An exposed helical surface that mixes carboxylates with hydrophobic side chains poses a double problem for a binder: the greasy patches have to be covered without burying the neighboring charges unpaired. The site considered here, on a phage tail terminator-like protein from Gammaproteobacteria, is of this kind, and the binder is a nanobody. All structures and effects on binding are computed, not measured, and may be mistaken.

The target sequence is NRLTQHMFDFDQAQSDIDVRYTNTNHKINTDRPWLKFTINMGQQQVSSIASNPLIRQDGMIDIQIFVGTNTDTLEGYTIADLLIDHFVYAGVEDVVINPPTITSTPRENYYQINVKFPFTYL

The starting nanobody is QVQLQESGGGLVQAGGSLRLSCAVSGISASHGTTYWYRQAPGKQRELVAIIGRYFPPLYADSAKGRFTISRDNTKNTVYLQMDNLKPEDTAVYYCNAKASLKNYWGQGTQVTVSS

The predicted pose of the binder on its target:
């Protein structure tokens, strides 16, 4: 999976940031920022009235950034910025990744920043 | 070639104001994210403000309500307006730009706030 490999490359480049991948259950050190990486696939229905119907594979890269309340919440946004550079501007072969939607969710003992990149397989 | 040049530092009385400038050349300041950091003697460098691409300007708790980050795209310059300065704001202030997978730093400008 090109997108998962691309996230692994980010993980290797950013040794101070732990990444949790879907369907893994390894331990995460919550004393420092960490990420949860999820890919959600979608599919558009082919129009039967088109003379040359196009089928594309769309989806969403969902990255949740978790930052402890003991640290400045700005740290999560610096990580979001690195992800934007890595996914949108560096790009991934044969995938169009669009600019993300960024939202935040304050929690009792941590701050969660949600970064969602829409994408289309070419 | 990308260069960042800070200016606008100096000596100011407590309660005063300064406006720092980060002139950016070689890239568009609006194409990346610009950060202001500061480092006081004997302390670790700390993030003060961010002006980014897909979120509003953000500030450290120590800067909220007193500092304002802005960008002038026609001059390719990012500013840090600092009001109601306190002796605790004394530090070297650095601008930092991230764009196209690269990280660029200015040389820093000294801000000294006297009581």
């Amino acid at each position: 999976n090109r997108l998962t490999q691309h996230m692994f490359d980010f993980d290797q480049a950013q040794s101070d940031i732990d990444v949790r991948y879907t369907n893994t259950n390894h331990k995460i050190n919550t004393d420092r920022p960490w990420l949860k990486f999820t890919i959600n696939m979608g599919q558009q229905q082919v129009s039967s009235i088109a003379s040359n119907p196009l089928i594309r594979q769309d989806g969403m890269i969902d990255i949740q950034i978790f930052v402890g309340t003991n640290t400045d919440t700005l740290e999560g946004y610096t990580i979001a910025d690195l992800l934007i550079d890595h996914f949108v501007y560096a790009g991934v072969e044969d995938v169009v990744i669009n600019p993300p939607t960024i939202t935040s969710t304050p929690r009792e003992n941590y701050y969660q920043i949600n970064v969602k990149f829409p994408f289309t397989y070419l | 070639q990308v260069q960042l040049q800070e200016s606008g530092g100096g000596l100011v009385q407590a309660g005063g104001s300064l406006r720092l400038s980060c002139a950016v050349s070689g890239i568009s300041a609006s194409h990346g994210t610009t950060y202001w950091y500061r480092q006081a003697p004997g302390k670790q460098r700390e993030l003060v403000a961010i002006i980014g691409r897909y979120f509003p300007p953000l500030y450290a708790d120590s800067a909220k309500g007193r500092f304002t980050i802005s960008r002038d795209n026609t001059k390719n310059t990012v500013y840090l307006q600092m009001d109601n300065l306190k002796p605790e704001d004394t530090a070297v202030y650095y601008c930092n730009a991230k764009a196209s997978l690269k990280n660029y730093w200015g040389q820093g400008t000294q801000v000294t706030v006297s009581s």

Residues are numbered sequentially along each chain, not by an antibody scheme. In the starting model, the nanobody's CDR2 and framework L47 cover the target's hydrophobic residues, among them L74, Y77, I84 and I102. Its T33 and Y35, in CDR1, hydrogen-bond to the target's D81, and its R53 forms salt bridges with D81 and D85. Every substitution is made in the nanobody, and each step is compared with the working design, the best one so far.

The first step combines Y35K, I50L and F55E. Besides bonding to D81, Y35 rests on the target's T78, while I50 lies against target L74 and F55 against target Y77 and I102. The variant is predicted to bind worse and cannot be placed reliably. A carboxylate probably suits the hydrophobic surroundings of position 55 poorly, although any of the three could be responsible.

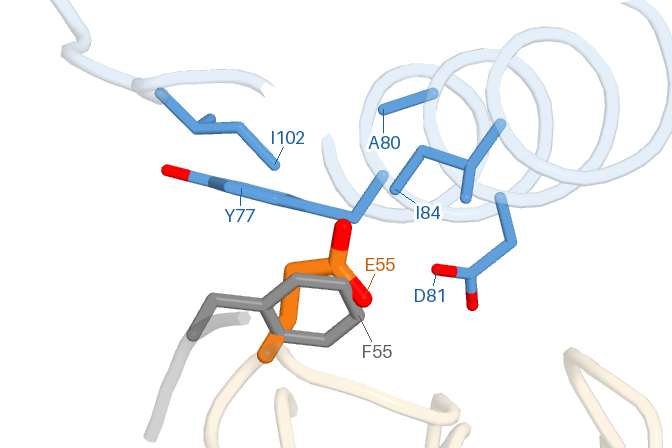
F55E near the target's Y77, A80, D81, I84 and I102, with the old side chain in gray, the new in orange and target residues in blue. These views use one predicted model apiece and draw its polar contacts as dashes; the discussion ignores those that don't recur across predictions.

Y35P removes the same tyrosine, and with it L58V shortens a CDR2 leucine lying across the target's L74 and Y77. The pair is predicted to impair binding, leaving the pose uncertain. Proline offers no hydrogen-bond donor and may distort the strand, and valine has less reach.

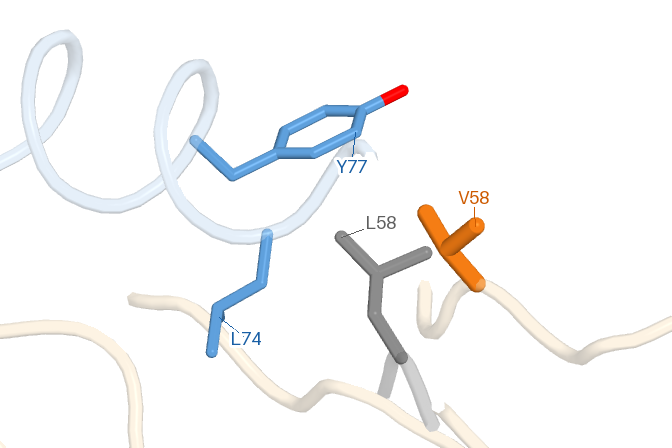
L58V beside the target's L74 and Y77.

Y35F, made alone, deletes only the hydroxyl that bonds to the target's D81. It too is predicted to bind worse, with no dependable model of the complex. Since the ring remains, the hydroxyl appears to matter in this arrangement, plausibly as a partner for the partly covered carboxylate.

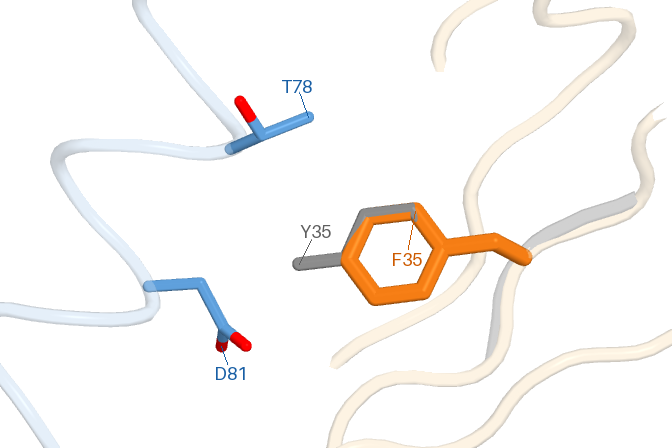
Y35F, laid onto the earlier design's pose, with the target's T78 and D81.

Next, Y35N puts an amide in place of that tyrosine, and Y59M replaces a CDR2 residue that only grazes the target's L74. Binding is predicted to be worse, and no clear pose emerges. Asparagine can donate a hydrogen bond but may be too short to deliver it, though Y59M could also contribute.

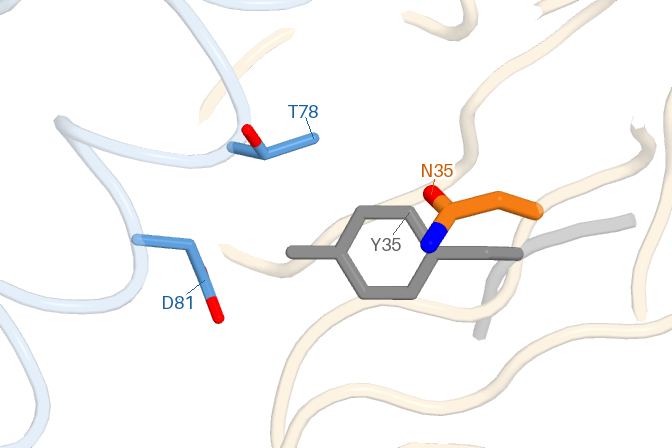
Y35N near the target's T78 and D81.

H31I, Y54M and L101P alter all three CDRs. H31 brushes the target's Y89; Y54 hydrogen-bonds to that residue and packs against target I84, P99 and P100; L101 lies on target D85 and A90. Together they are predicted to impair binding, and the placement is unreliable. Losing the broad ring at 54 is one possible cause, and a proline constraining CDR3 is another.

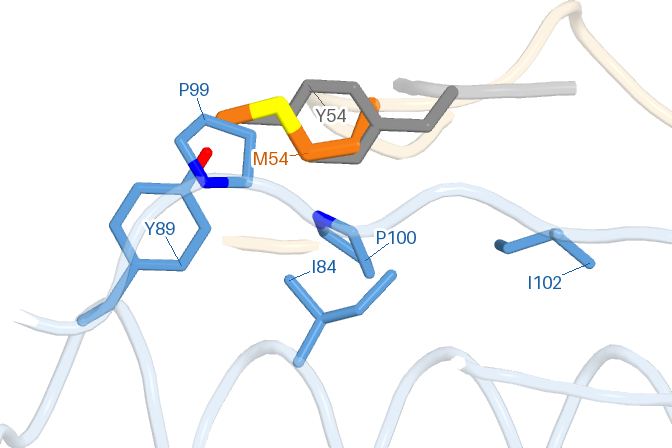
Y54M among the target's I84, Y89, P99, P100 and I102.

T33S takes a methyl group from the threonine that both presses on the target's D81 and hydrogen-bonds to it. This variant is predicted to bind better and becomes the working design. Serine keeps the bond and gives up the packing, so the hydroxyl may simply sit more comfortably beside the carboxylate without the methyl.

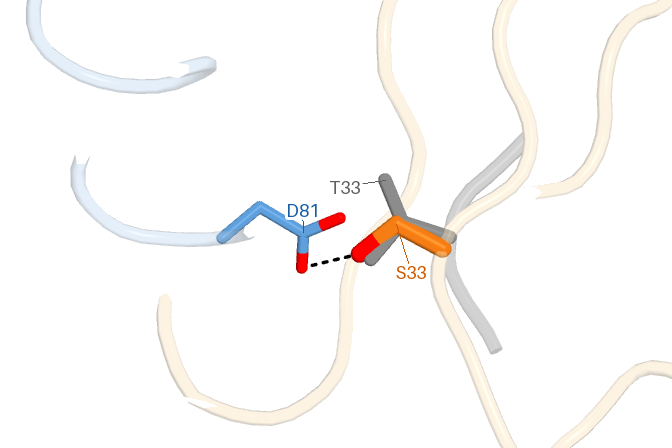
T33S next to the target's D81.

Y54S removes the ring that spans the target's I84, P99 and P100 and carries a hydroxyl to Y89. On its own it is predicted to bind far worse, and no trustworthy pose remains. Aromatic faces pack well against proline and aliphatic side chains, and serine presumably leaves this patch uncovered.

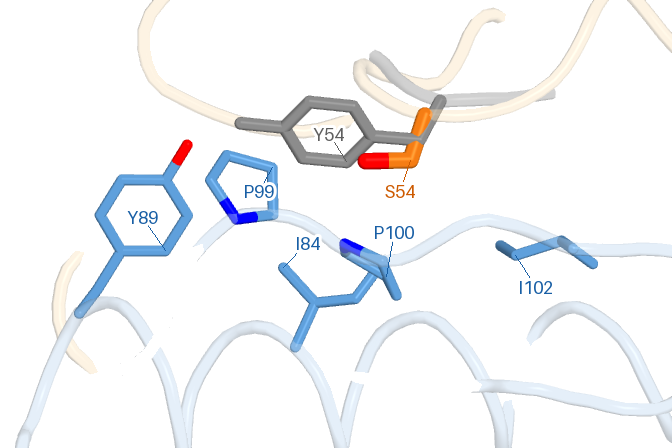
Y54S with the target's I84, Y89, P99, P100 and I102.

G52M and F55L both lie in CDR2, where G52 has no stable contact and F55 now touches the target's Y77. The pair is predicted to improve binding, and both are carried forward. M52 packs against target D81, and L55 reaches both Y77 and I102. The nanobody's Y35 also settles onto D81, and its L101 onto target H86. Filling empty space and fitting the hydrophobic patch more closely may both help, but their effects cannot be separated.

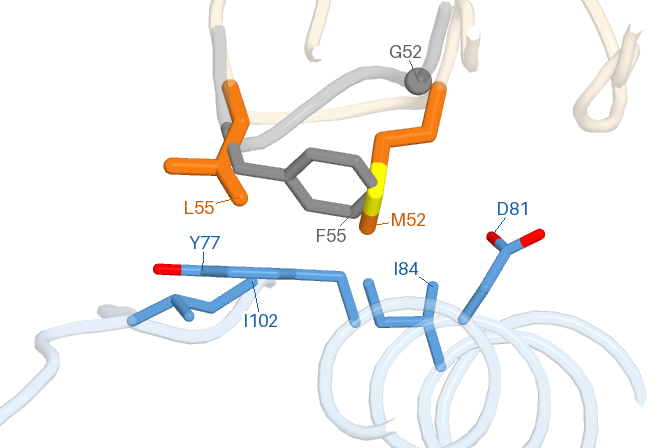
F55L and G52M with the target's Y77, D81, I84 and I102.

In CDR3, S100R replaces a serine that rests on the target's Y89 and bonds through its backbone to D85. Predicted binding is about the same, and the substitution is not kept. The backbone bond survives, as it needs no particular side chain, but the Y89 contact goes and arginine finds no salt bridge despite the acidic surface.

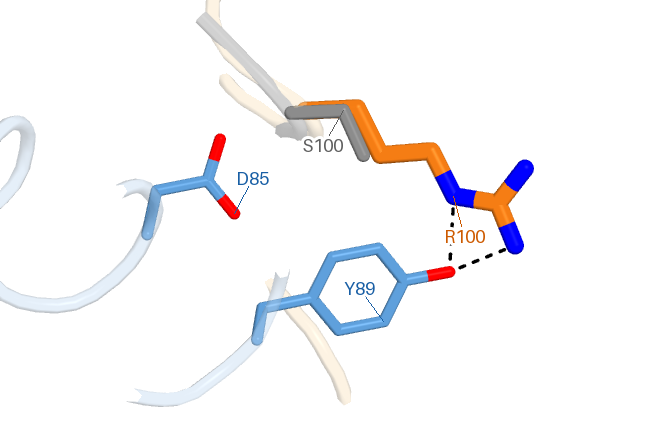
S100R near the target's D85 and Y89.

The next step joins S33A, R53Y and L55I. S33 bonds to the target's D81, R53 at this stage pairs with D85, and L55 covers Y77 and I102. The combination is predicted to bind worse. I55 keeps the leucine's partners, and A33 packs on D81 and bonds to it through the backbone, but Y53 makes no lasting contact. The missing salt bridge is the likeliest cost, and new hydrogen bonds from the nanobody's H31 and Y54 to target Y89 apparently do not repay it.

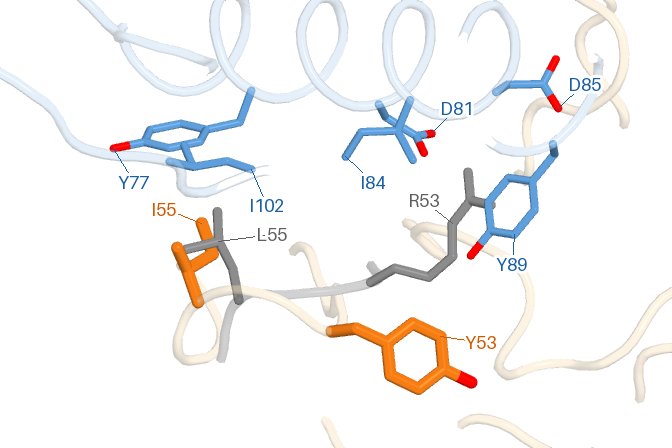
L55I and R53Y with the target's Y77, D81, I84, D85, Y89 and I102.

I50R, Y59Q and S100N change the isoleucine on the target's L74, the tyrosine at that leucine's edge, and the serine beside target D85 and Y89. They are predicted to impair binding severely, and the nanobody has no well-defined position. Forcing a charged group against L74 is the most plausible cause, though it is not tested alone.

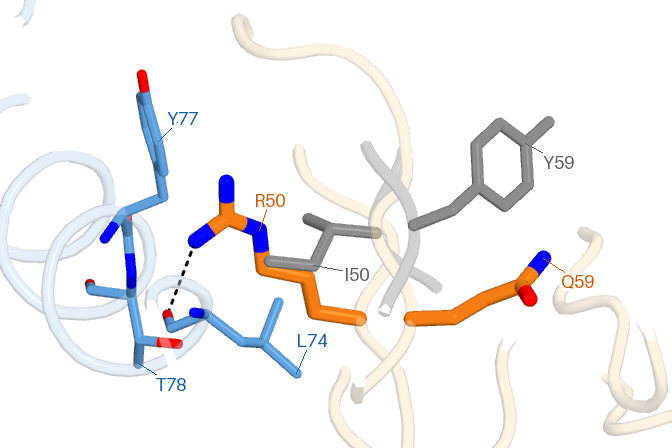
I50R and Y59Q near the target's L74, Y77 and T78.

Y54S returns alongside L101Y. In the working design Y54 covers the target's I84, P99 and P100, while L101 nestles among target F10, L82 and H86 and makes a backbone bond to D85. The variant is predicted to bind far worse. The nanobody shifts: S54 bonds to target D81 and retains only I84 of its old partners, Y101 moves to target A13, and S33 and Y35 lose their bonds to D81. As with Y54S alone, new polar chemistry seems a poor exchange for the ring.

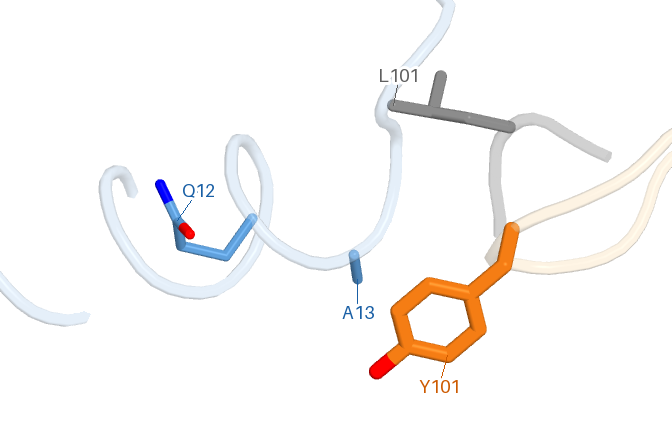
L101Y near the target's Q12 and A13, with the old binder laid onto the new pose.

Y35W, I50F and L101K replace the tyrosine on the target's T78 and D81, the isoleucine on L74, and the leucine among F10, L82 and H86. Binding is predicted to be worse. In a shifted pose, W35 keeps T78 but not D81, F50 covers L74 and T78, and K101 hydrogen-bonds to target S15. The nanobody's S33 also lets go of D81, and its Y54 leaves the target's prolines. The larger rings may crowd the helix, but no single cause can be assigned.

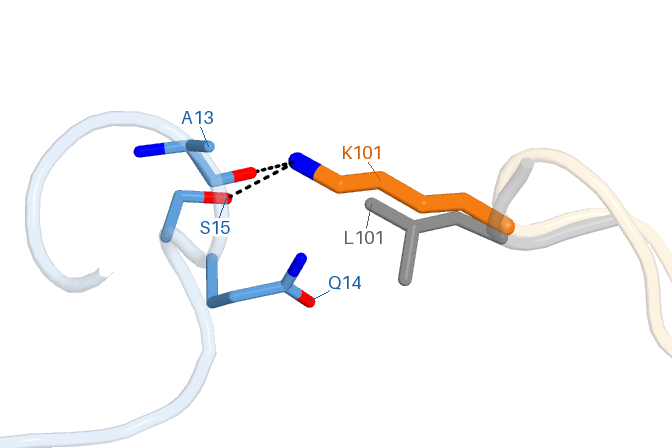
L101K near the target's A13, Q14 and S15, with the old binder laid onto the new pose.

K98L replaces a CDR3 lysine that scarcely reaches the target's D81. It is predicted to leave binding essentially unchanged and is set aside. Leucine does pack against target D81, L82 and D85, but the added contact may be offset by the cost of covering carboxylates with hydrocarbon.

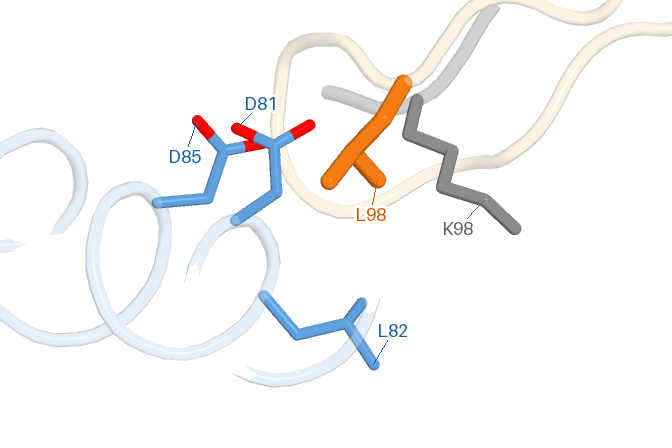
K98L beside the target's D81, L82 and D85.

Y54L and L55V shrink the neighbors that cover the target's I84, P99 and P100 and its Y77 and I102, respectively. The result is predicted to bind much worse, without a credible pose. Both new residues are hydrophobic, which suggests that size and shape matter here as well.

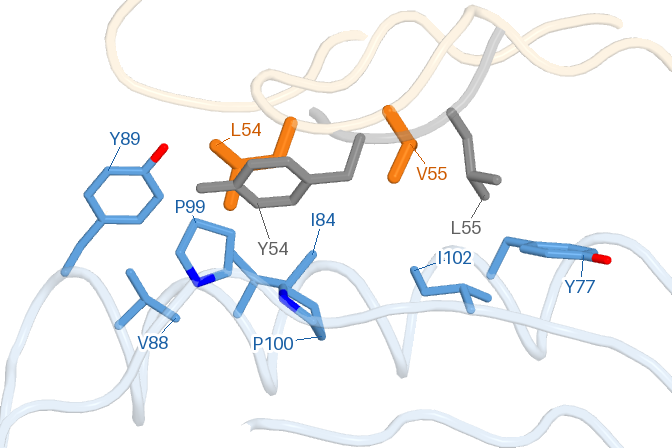
Y54L and L55V with the target's Y77, I84, V88, Y89, P99, P100 and I102.

Y54D and L55F revisit those two hydrophobic contacts, while S100L replaces the serine by the target's D85 and Y89. This set is predicted to impair binding greatly. D54 hydrogen-bonds to target Y89 but loses the tyrosine's packing, F55 touches I102 without Y77, and L100 keeps only the backbone bond. The loss of the ring at 54 is again the leading suspect.

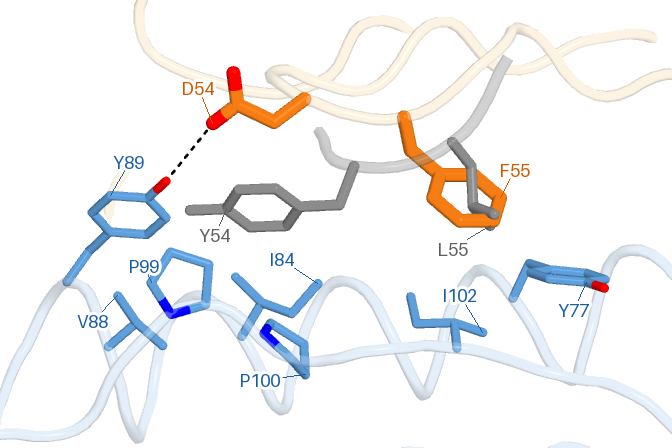
Y54D and L55F with the target's Y77, I84, V88, Y89, P99, P100 and I102.

L58G strips away the side chain resting on the target's Y77, and Y59T alters the marginal contact with L74. The pair is predicted to bind worse. Both new residues merely skim the target, and the nanobody's D61 comes close to target D72, gaining a backbone bond but bringing like charges together. Its S100 also loses the bond to D85. Removing the leucine probably loosens the fit well beyond that position.

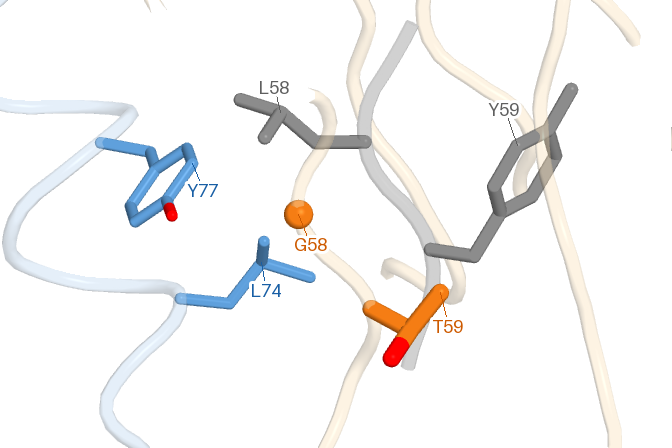
L58G and Y59T near the target's L74 and Y77.

L55D puts a carboxylate where leucine covers the target's Y77 and I102, and Y59F removes a hydroxyl from the tyrosine near L74. Binding is predicted to be far worse, and the pose cannot be determined. As with F55E, burying an acid in this patch is the likely penalty, though neither acid is tried alone.

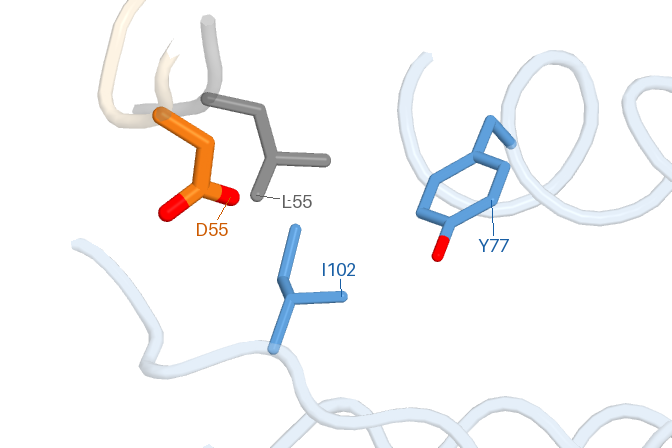
L55D near the target's Y77 and I102.

T34M, S100R and L101D change a CDR1 residue with no steady contact, the serine by the target's D85 and Y89, and the leucine among F10, L82 and H86. The variant is predicted to bind better, and all three are kept. Neither M34 nor R100 holds a contact, while D101 hydrogen-bonds to target S15, close to the like charge of D16. The pose shifts, so that S33 and Y35 lose their bonds to D81, S33 and I50 pack on target T78, and M52 reaches Y77. S100R alone makes no appreciable difference, and related shifts accompany poorer variants, so the contacts do not fully explain the gain.

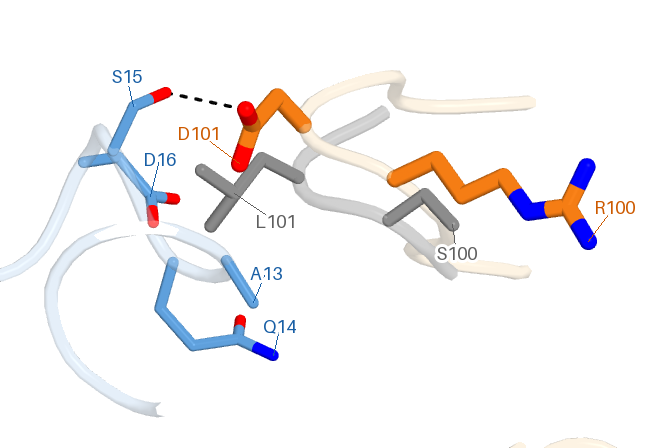
L101D and S100R near the target's A13, Q14, S15 and D16, with the old binder laid onto the new pose.

This design, carrying T33S, T34M, G52M, F55L, S100R and L101D, is the best overall. It is predicted to bind far better than the start, although its modelled interface is only moderately certain.

Its sequence is QVQLQESGGGLVQAGGSLRLSCAVSGISASHGSMYWYRQAPGKQRELVAIIMRYLPPLYADSAKGRFTISRDNTKNTVYLQMDNLKPEDTAVYYCNAKARDKNYWGQGTQVTVSS

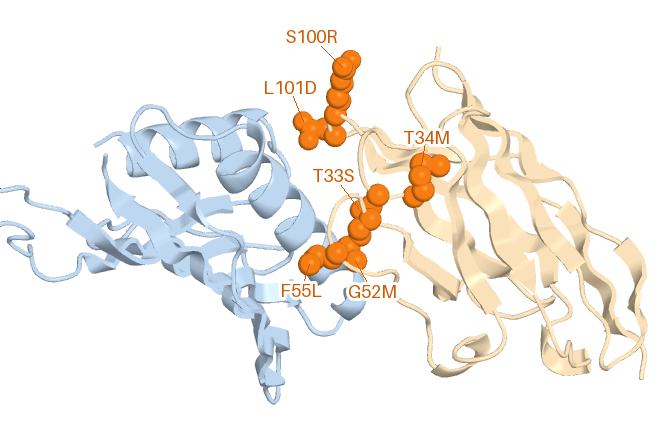
The whole final complex, with the target in pale blue, the binder in pale orange and side chains that differ from the start as orange spheres.

The predictions favor a binder whose CDR2 carries the interface. Hydrophobic side chains at 50, 52 and 58, with framework L47, cover the target's L74, Y77 and T78, and leucine at 55 fits against A80, I84 and I102. Position 54 favors tyrosine, which in the final model lies over target I84 and Y89 and bonds to D85. The target's acids call for polar partners: R53 pairs with D85, K98 with E75, and the backbone of residues 53 to 55 bonds to D81.

In CDR1, serine is favored over threonine at 33, and tyrosine is best retained at 35, although its bond to D81 belongs to the earlier pose. CDR3 appears more tolerant at 98 and 100, while the value of D101 alone is unresolved. The predictions argue against charges at 50 or 55, smaller residues at 54 or 58, and loss of the arginine at 53, with the caution that most of these are tested only in combination.